Student: The target is the antitoxin Xre/MbcA/ParS-like toxin-binding domain-containing protein from Caulobacter henricii: MRTMSRCMNADLDQAHDAELLLASGRALSGSELASTVQQIADRSGDILGSKEHAYTWLQSHLIPAFGGKTAQQIIAQGWGQAILDYLDELRYGGRG

The starting nanobody, numbered sequentially along its chain, is: QVQLQESGGGLVQAGGSLRLSCAASGRTYRTYVMGWFRQAPGKEREFVAAVSLVVDETYYADSVKGRFTISRDNAKNTVFLQMNSLKPEDTAVYYCAGRAGWGISKTAEEYIYWGKGTQVTVSS

The two are predicted to dock like this:
């Protein structure tokens, strides 16, 4: 709970601070970005073929819904939750 | 709970300009799109403009393309609508809205956070 709660805790009992309402979470780079991409890949093999294919997809596939950026680029900007939500939509056939 | 507060409305002559602001406060985890809608008396609420906070892509209703510009200032947690070359048919209450989905939507039902609105009146 620590990482999730700490990253989002600007919003606990007060405004989710102006930053979180209209801004991304924390920007990532280097080994932290690589680790985060790998963690998302490990959870995405079911819809992207395999964990290895998921990792490659996150790094290299240009996603039209995200302006032609890769998932890794979006994650690096702190929008990893948007990628998780996108993958959930693919997994469950859209919103319904 | 999320609060959106619009400001910058008022009375302006046709051909004039106004800049609307939408200040956001409160608690949210997943607001990826901010938009503007408007409602004239006796009409249904209609889409005006939206911006993806994730990729900074914008989309506009045809009736306002080239005249209106949506933008944001993340440091101040504020979204703006710059309205130029205003026409009497732009007269409406303008609402700021926030969407939790990752994509742009013109459908008001897709937006879950709403401001109270600010009146814009364009005289001929």

Tutor: All structures and changes in binding here are computed, not measured.

Student: Does the nanobody's R30F mutant show enhanced predicted affinity over the starting template?

Tutor: No, greatly diminished. R30 in CDR1 rests against target Q81 and forms a salt bridge with target D85. The mutant has no reliable docked structure. Phenylalanine cannot pair with a carboxylate, so losing the positive charge is a plausible cause.

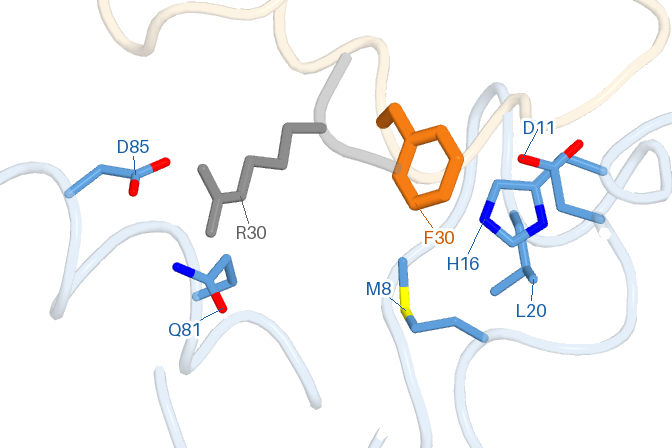
R30F laid onto the template's pose near target Q81 and D85, with the old side chain gray, the new one orange and target residues blue. The close-ups each come from a single predicted structure, whose polar contacts are dashed; the description keeps to bonds found in a majority of the models.

Student: How would you describe the impact of Y32I on binding?

Tutor: Strongly negative, the prediction suggests. Y32, also in CDR1, lies against target W79, A82 and D85 and hydrogen-bonds to D85. With isoleucine, the binding mode becomes uncertain. It keeps hydrophobicity but has neither the flat ring nor the hydroxyl, and this partly polar patch probably needs more than grease.

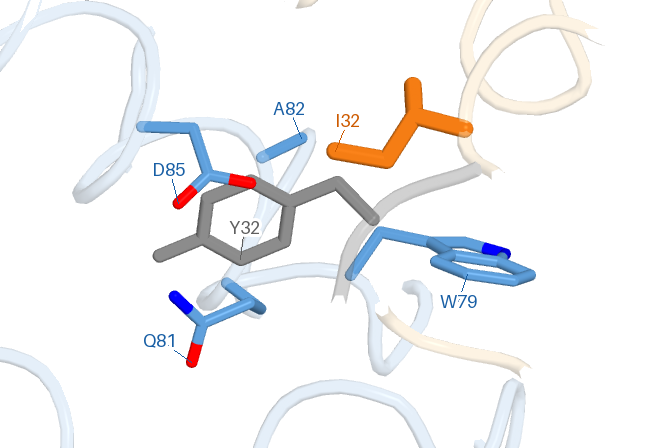
Y32I beside target W79, Q81, A82 and D85.

Student: True or false: L53I strengthens binding to the target.

Tutor: False; predicted binding gets weaker. L53 in CDR2 touches target W79, and the mutant cannot be placed with confidence. Isoleucine is the same size but branches nearer the backbone, so shape may matter here.

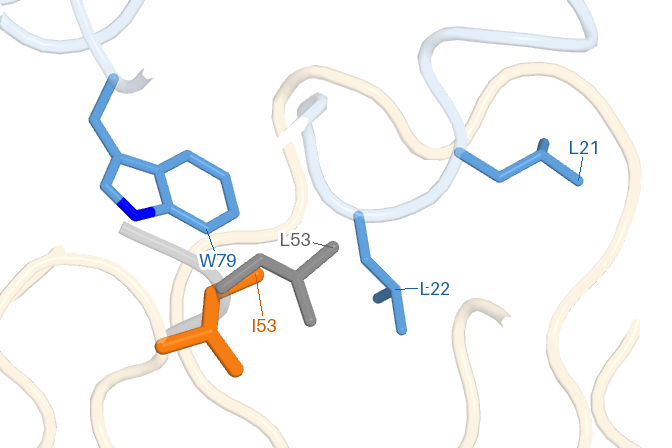
L53I near target L21, L22 and W79.

Student: Rate A100T as positive, negative, or null for affinity.

Tutor: Positive, by prediction, so A100T enters the template. Neither alanine nor threonine at this CDR3 position makes a lasting contact with the target, so direct contacts don't explain the gain. The nanobody does shift on the target, and threonine may act indirectly by shaping the loop.

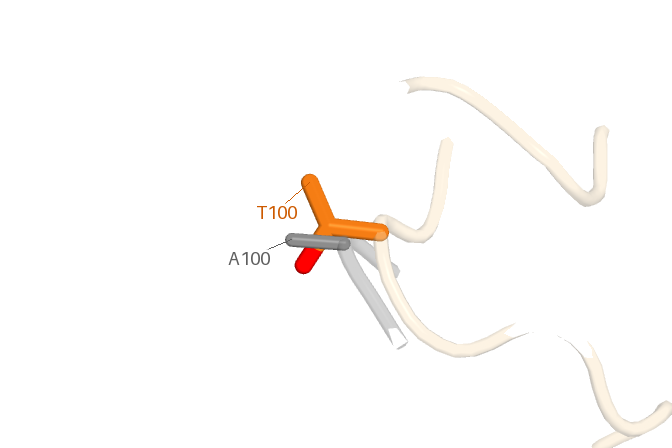
A100T, with no target residue close enough to be drawn.

Student: Is Y29A expected to enhance affinity over this new template?

Tutor: No, to diminish it. In the template, Y29 in CDR1 nestles against target A23 and Q81. Alanine only grazes target A23 and W79, and the nanobody moves. A methyl group seems too small to fill the space the ring occupies.

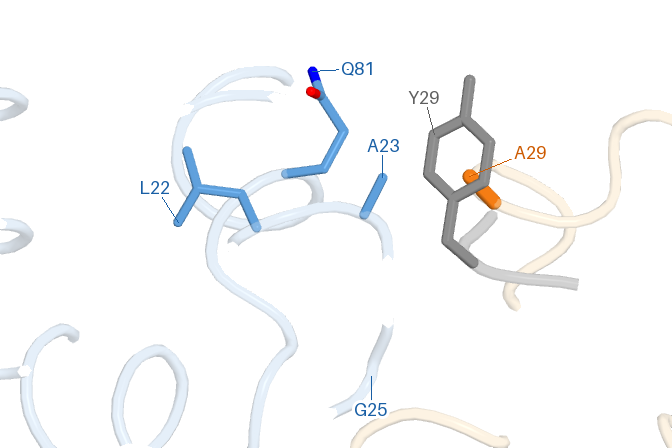
Y29A near target L22, A23, G25 and Q81.

Student: What is the impact of Y29T together with Y32M?

Tutor: Very negative in the prediction, and no dependable arrangement emerges. The template's Y29 meets target A23 and Q81, while its Y32 covers target W79 and A82 and hydrogen-bonds to D85 and the backbone of Q81 and A82. Threonine is short, and methionine lacks a hydroxyl. Both rings go at once, so the blame cannot be divided.

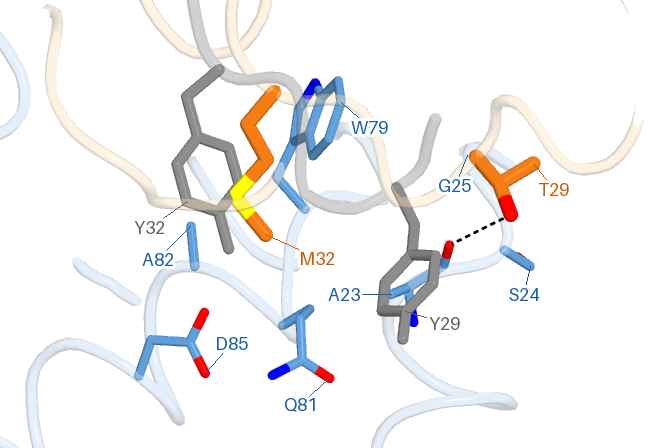
Y29T and Y32M near target A23, W79, Q81, A82 and D85.

Student: True or false: V55S strengthens binding.

Tutor: True, modelled binding improves, and V55S joins A100T in the template. Serine at this CDR2 position touches target F66, as valine does. The gains are next door: binder V54 adds a backbone hydrogen bond to target K69 and contact with A82, and binder D56 forms a salt bridge with K69. A small, unbranched residue may let the loop settle more snugly.

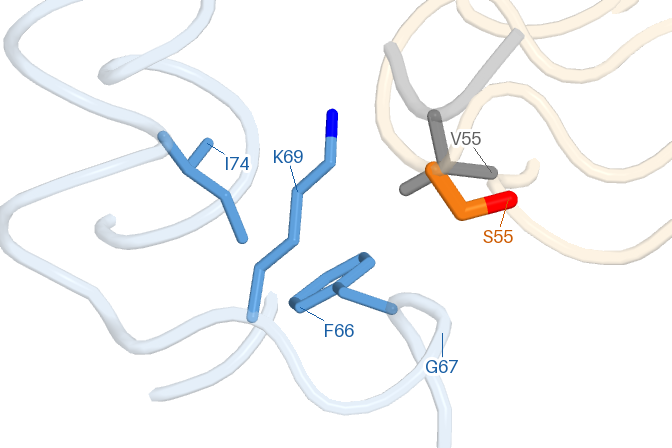
V55S near target F66, G67, K69 and I74.

Student: How do you rate S55R combined with D56E?

Tutor: Strongly negative for predicted affinity. Arginine keeps the contact with target F66 and hydrogen-bonds to the backbone of P64 and A65. Glutamate keeps the salt bridge to target K69 and adds a hydrogen bond to Q77, while binder W102 gains target A82. However, binder R30 leaves target Q81, Y32 loses its bond to that residue's backbone, and L53 loses its backbone bond to target W79. The longer side chains may win local contacts at the expense of the wider fit, though this pair cannot show which is responsible.

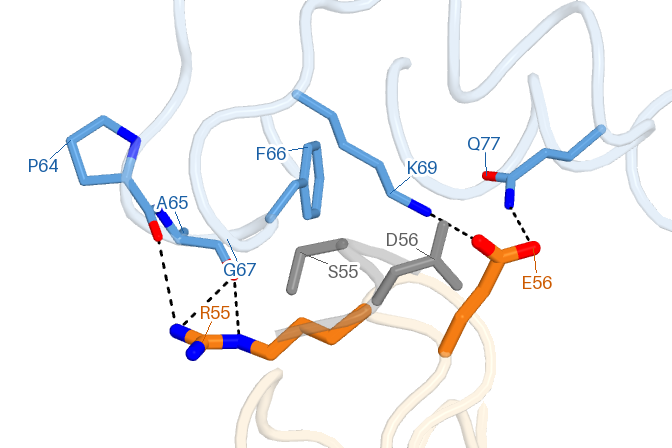
S55R and D56E near target P64, A65, F66, K69 and Q77.

Student: Does Y32E enhance predicted affinity over the template?

Tutor: No, it falls sharply, and the complex has no trustworthy structure. Glutamate removes the ring lying on target W79 and A82 and would bring a negative charge near target D85. Repulsion may contribute, but uncharged isoleucine also fares badly, so the likelier common cause is the loss of tyrosine's packing and hydrogen bonding.

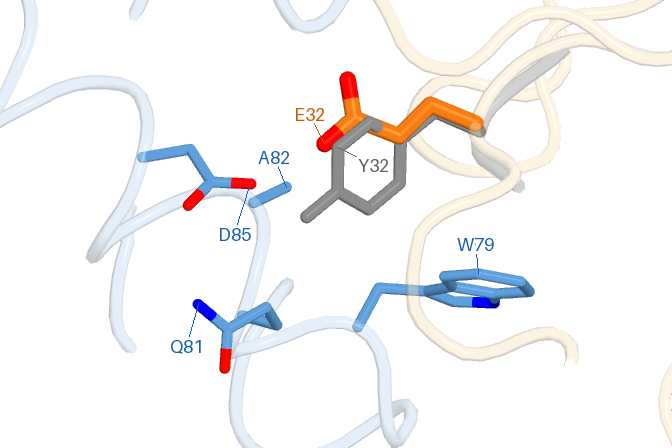
Y32E laid onto the template's pose beside target W79, Q81, A82 and D85.

Student: How would you describe the impact of Y29W with L53Y?

Tutor: The predicted effect is a large loss. Tryptophan contacts target E19 in place of tyrosine's partners, A23 and Q81. At 53, leucine sits against target W79 and bonds to it through the backbone, whereas tyrosine merely brushes it. Binder V54 also loses target I74. The extra bulk appears to fit poorly, although neither mutation is isolated.

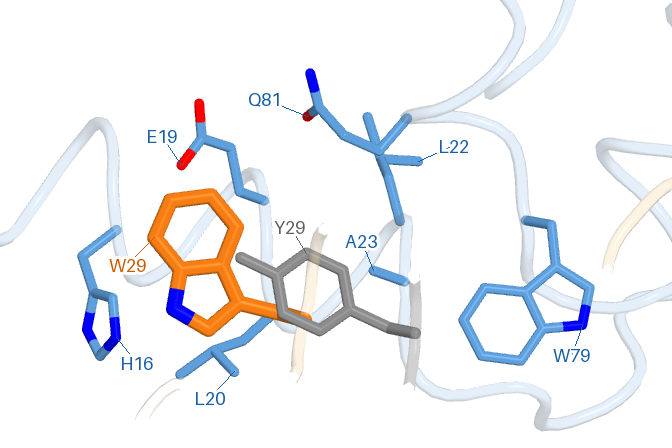
Y29W near target E19, A23, W79 and Q81.

Student: True or false: L53V strengthens binding.

Tutor: False; computed binding gets much weaker. Valine retains both the packing and the backbone hydrogen bond with target W79, so the local contacts don't explain it. Elsewhere, binder Y29 loses target Q81, Y32 loses its bond to the Q81 backbone, and the backbone bond to target K69 passes from binder V54 to S55. Valine and isoleucine both branch at the beta carbon, which may disturb the loop.

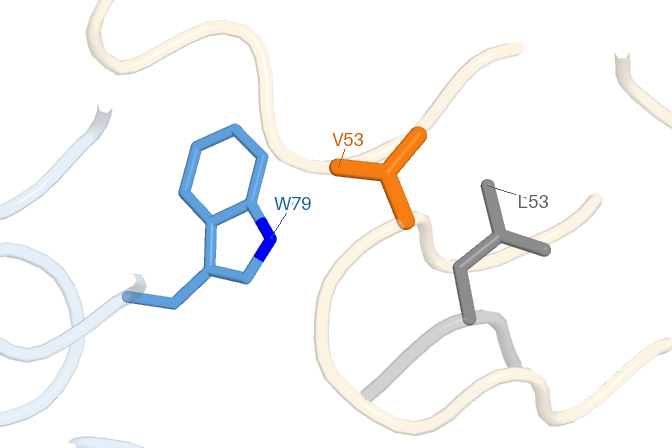
L53V beside target W79.

Student: Positive, negative, or null for Y29I?

Tutor: Heavily negative in the prediction, with no convincing placement on the target. Isoleucine is hydrophobic but may not reproduce tyrosine's broad contact with target A23 and Q81. Alanine also loses ground, as do the pairs containing threonine or tryptophan, which suggests a preference for tyrosine's particular shape.

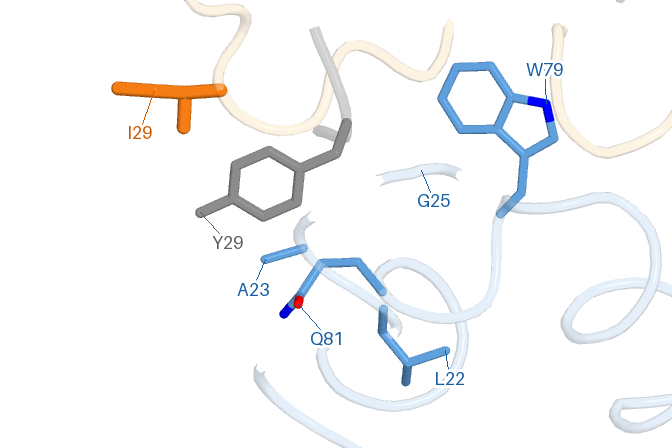
Y29I laid onto the template's pose near target A23, W79 and Q81.

Student: Does S55R alone show enhanced affinity?

Tutor: No, the expected affinity is much diminished. Arginine keeps serine's contact with target F66, and also touches A65 and bonds to its backbone. The nanobody shifts, and binder W102 gains target A65, A82 and a hydrogen bond to E89. Yet binder R30 and Y32 again lose their links to target Q81. Arginine is thus enough for a large predicted loss without D56E, perhaps because its length unsettles CDR1's fit.

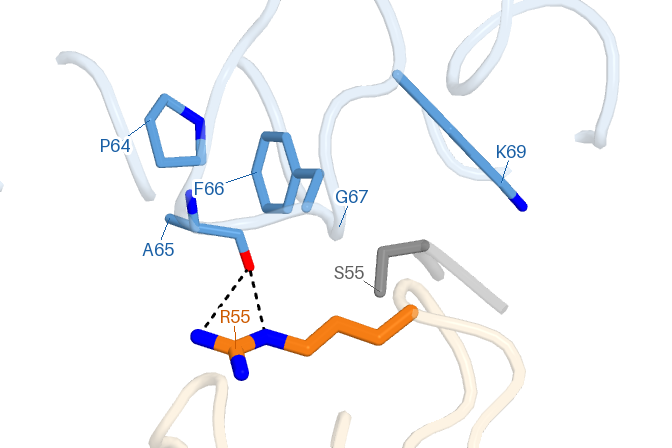
S55R near target P64, A65, F66 and K69.

Student: What impact do S55Y and W102H have together?

Tutor: A strongly negative one is predicted, and the docking becomes unreliable. In the template, S55 touches target F66, while W102 in CDR3 spreads across F66, D85, Y86 and E89. Histidine offers a smaller, more polar ring, and tyrosine adds bulk where serine does well. Either could be the cause.

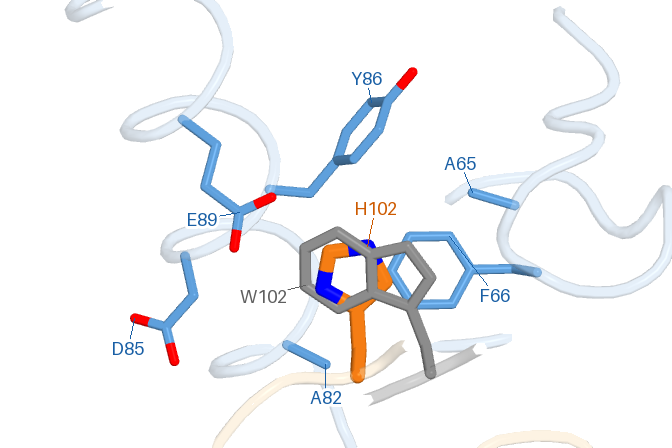
W102H near target F66, D85, Y86 and E89.

Student: True or false: S52Q with V54I strengthens binding.

Tutor: True, predicted binding improves, and both CDR2 mutations enter the template. S52 has no consistent partner, whereas glutamine reaches the backbone of target A65 with a hydrogen bond. Isoleucine keeps valine's hydrophobic contacts with target F66, I74 and W79 and its backbone bond to K69, though not the contact with A82. The L53 backbone bond to target W79 and the D56 salt bridge to target K69 disappear, so neither seems essential. The new hydrogen bond or a fuller hydrophobic fit could explain the gain, but their shares are unknown.

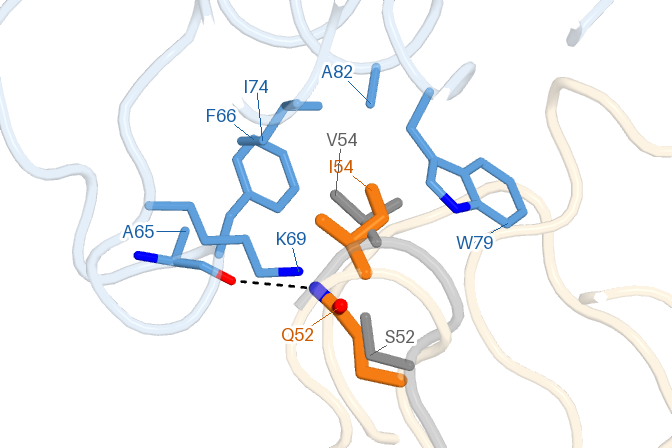
S52Q and V54I near target A65, F66, K69, I74 and W79.

Student: Rate R30Y for affinity.

Tutor: Strongly negative, according to the prediction. Arginine lies along target Q81 and pairs with D85, while tyrosine hardly reaches Q81 and loses the salt bridge. Phenylalanine does similarly badly, so a neutral ring seems a poor substitute for a flexible positive side chain, even with a hydroxyl added.

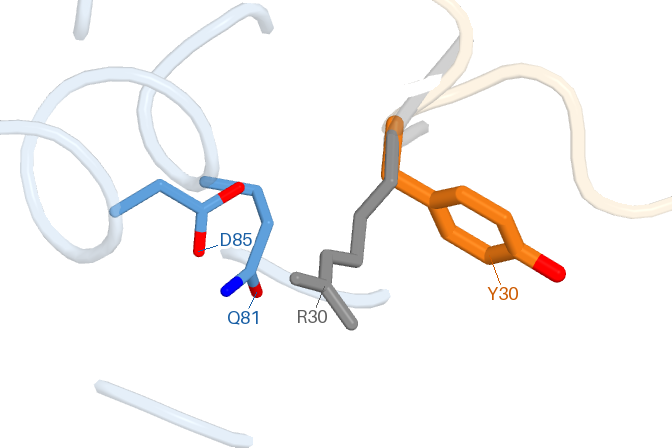
R30Y beside target Q81 and D85.

Student: Which design is best overall?

Tutor: The template carrying S52Q, V54I, V55S and A100T. Its interface is modelled with confidence, and it is predicted to bind far better than the starting nanobody. Its sequence is: QVQLQESGGGLVQAGGSLRLSCAASGRTYRTYVMGWFRQAPGKEREFVAAVQLISDETYYADSVKGRFTISRDNAKNTVFLQMNSLKPEDTAVYYCAGRTGWGISKTAEEYIYWGKGTQVTVSS

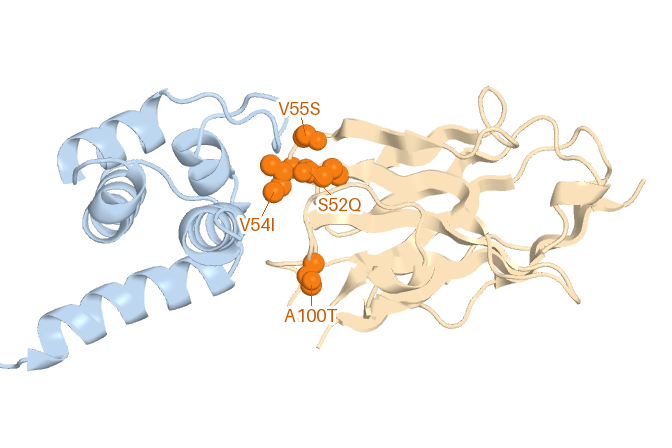
The whole final complex, with the target pale blue, the nanobody pale orange and side chains that differ from the start as orange spheres.

Student: What does this target want from a binder?

Tutor: The predictions favor a CDR1 that combines rings with charge: tyrosine at 29 against target A23 and Q81, arginine at 30 pairing with target D85, and tyrosine at 32 covering target W79 and A82 while hydrogen-bonding to D85 and the A82 backbone.

In CDR2, they favor leucine at 53 against target W79 and a small serine at 55 beside F66. They also favor, as a pair, glutamine at 52 reaching the target's A65 backbone and isoleucine at 54 on the hydrophobic patch of F66, I74 and W79. In CDR3, threonine at 100 seems to help indirectly, and tryptophan at 102 spans target F66, D85, Y86 and E89, though it is never varied alone.

They argue against replacing either CDR1 tyrosine, putting neutral rings at 30, beta-branching at 53 or arginine at 55. Extra contacts in one place are no guarantee of better predicted binding when the fit around target Q81 and D85 suffers.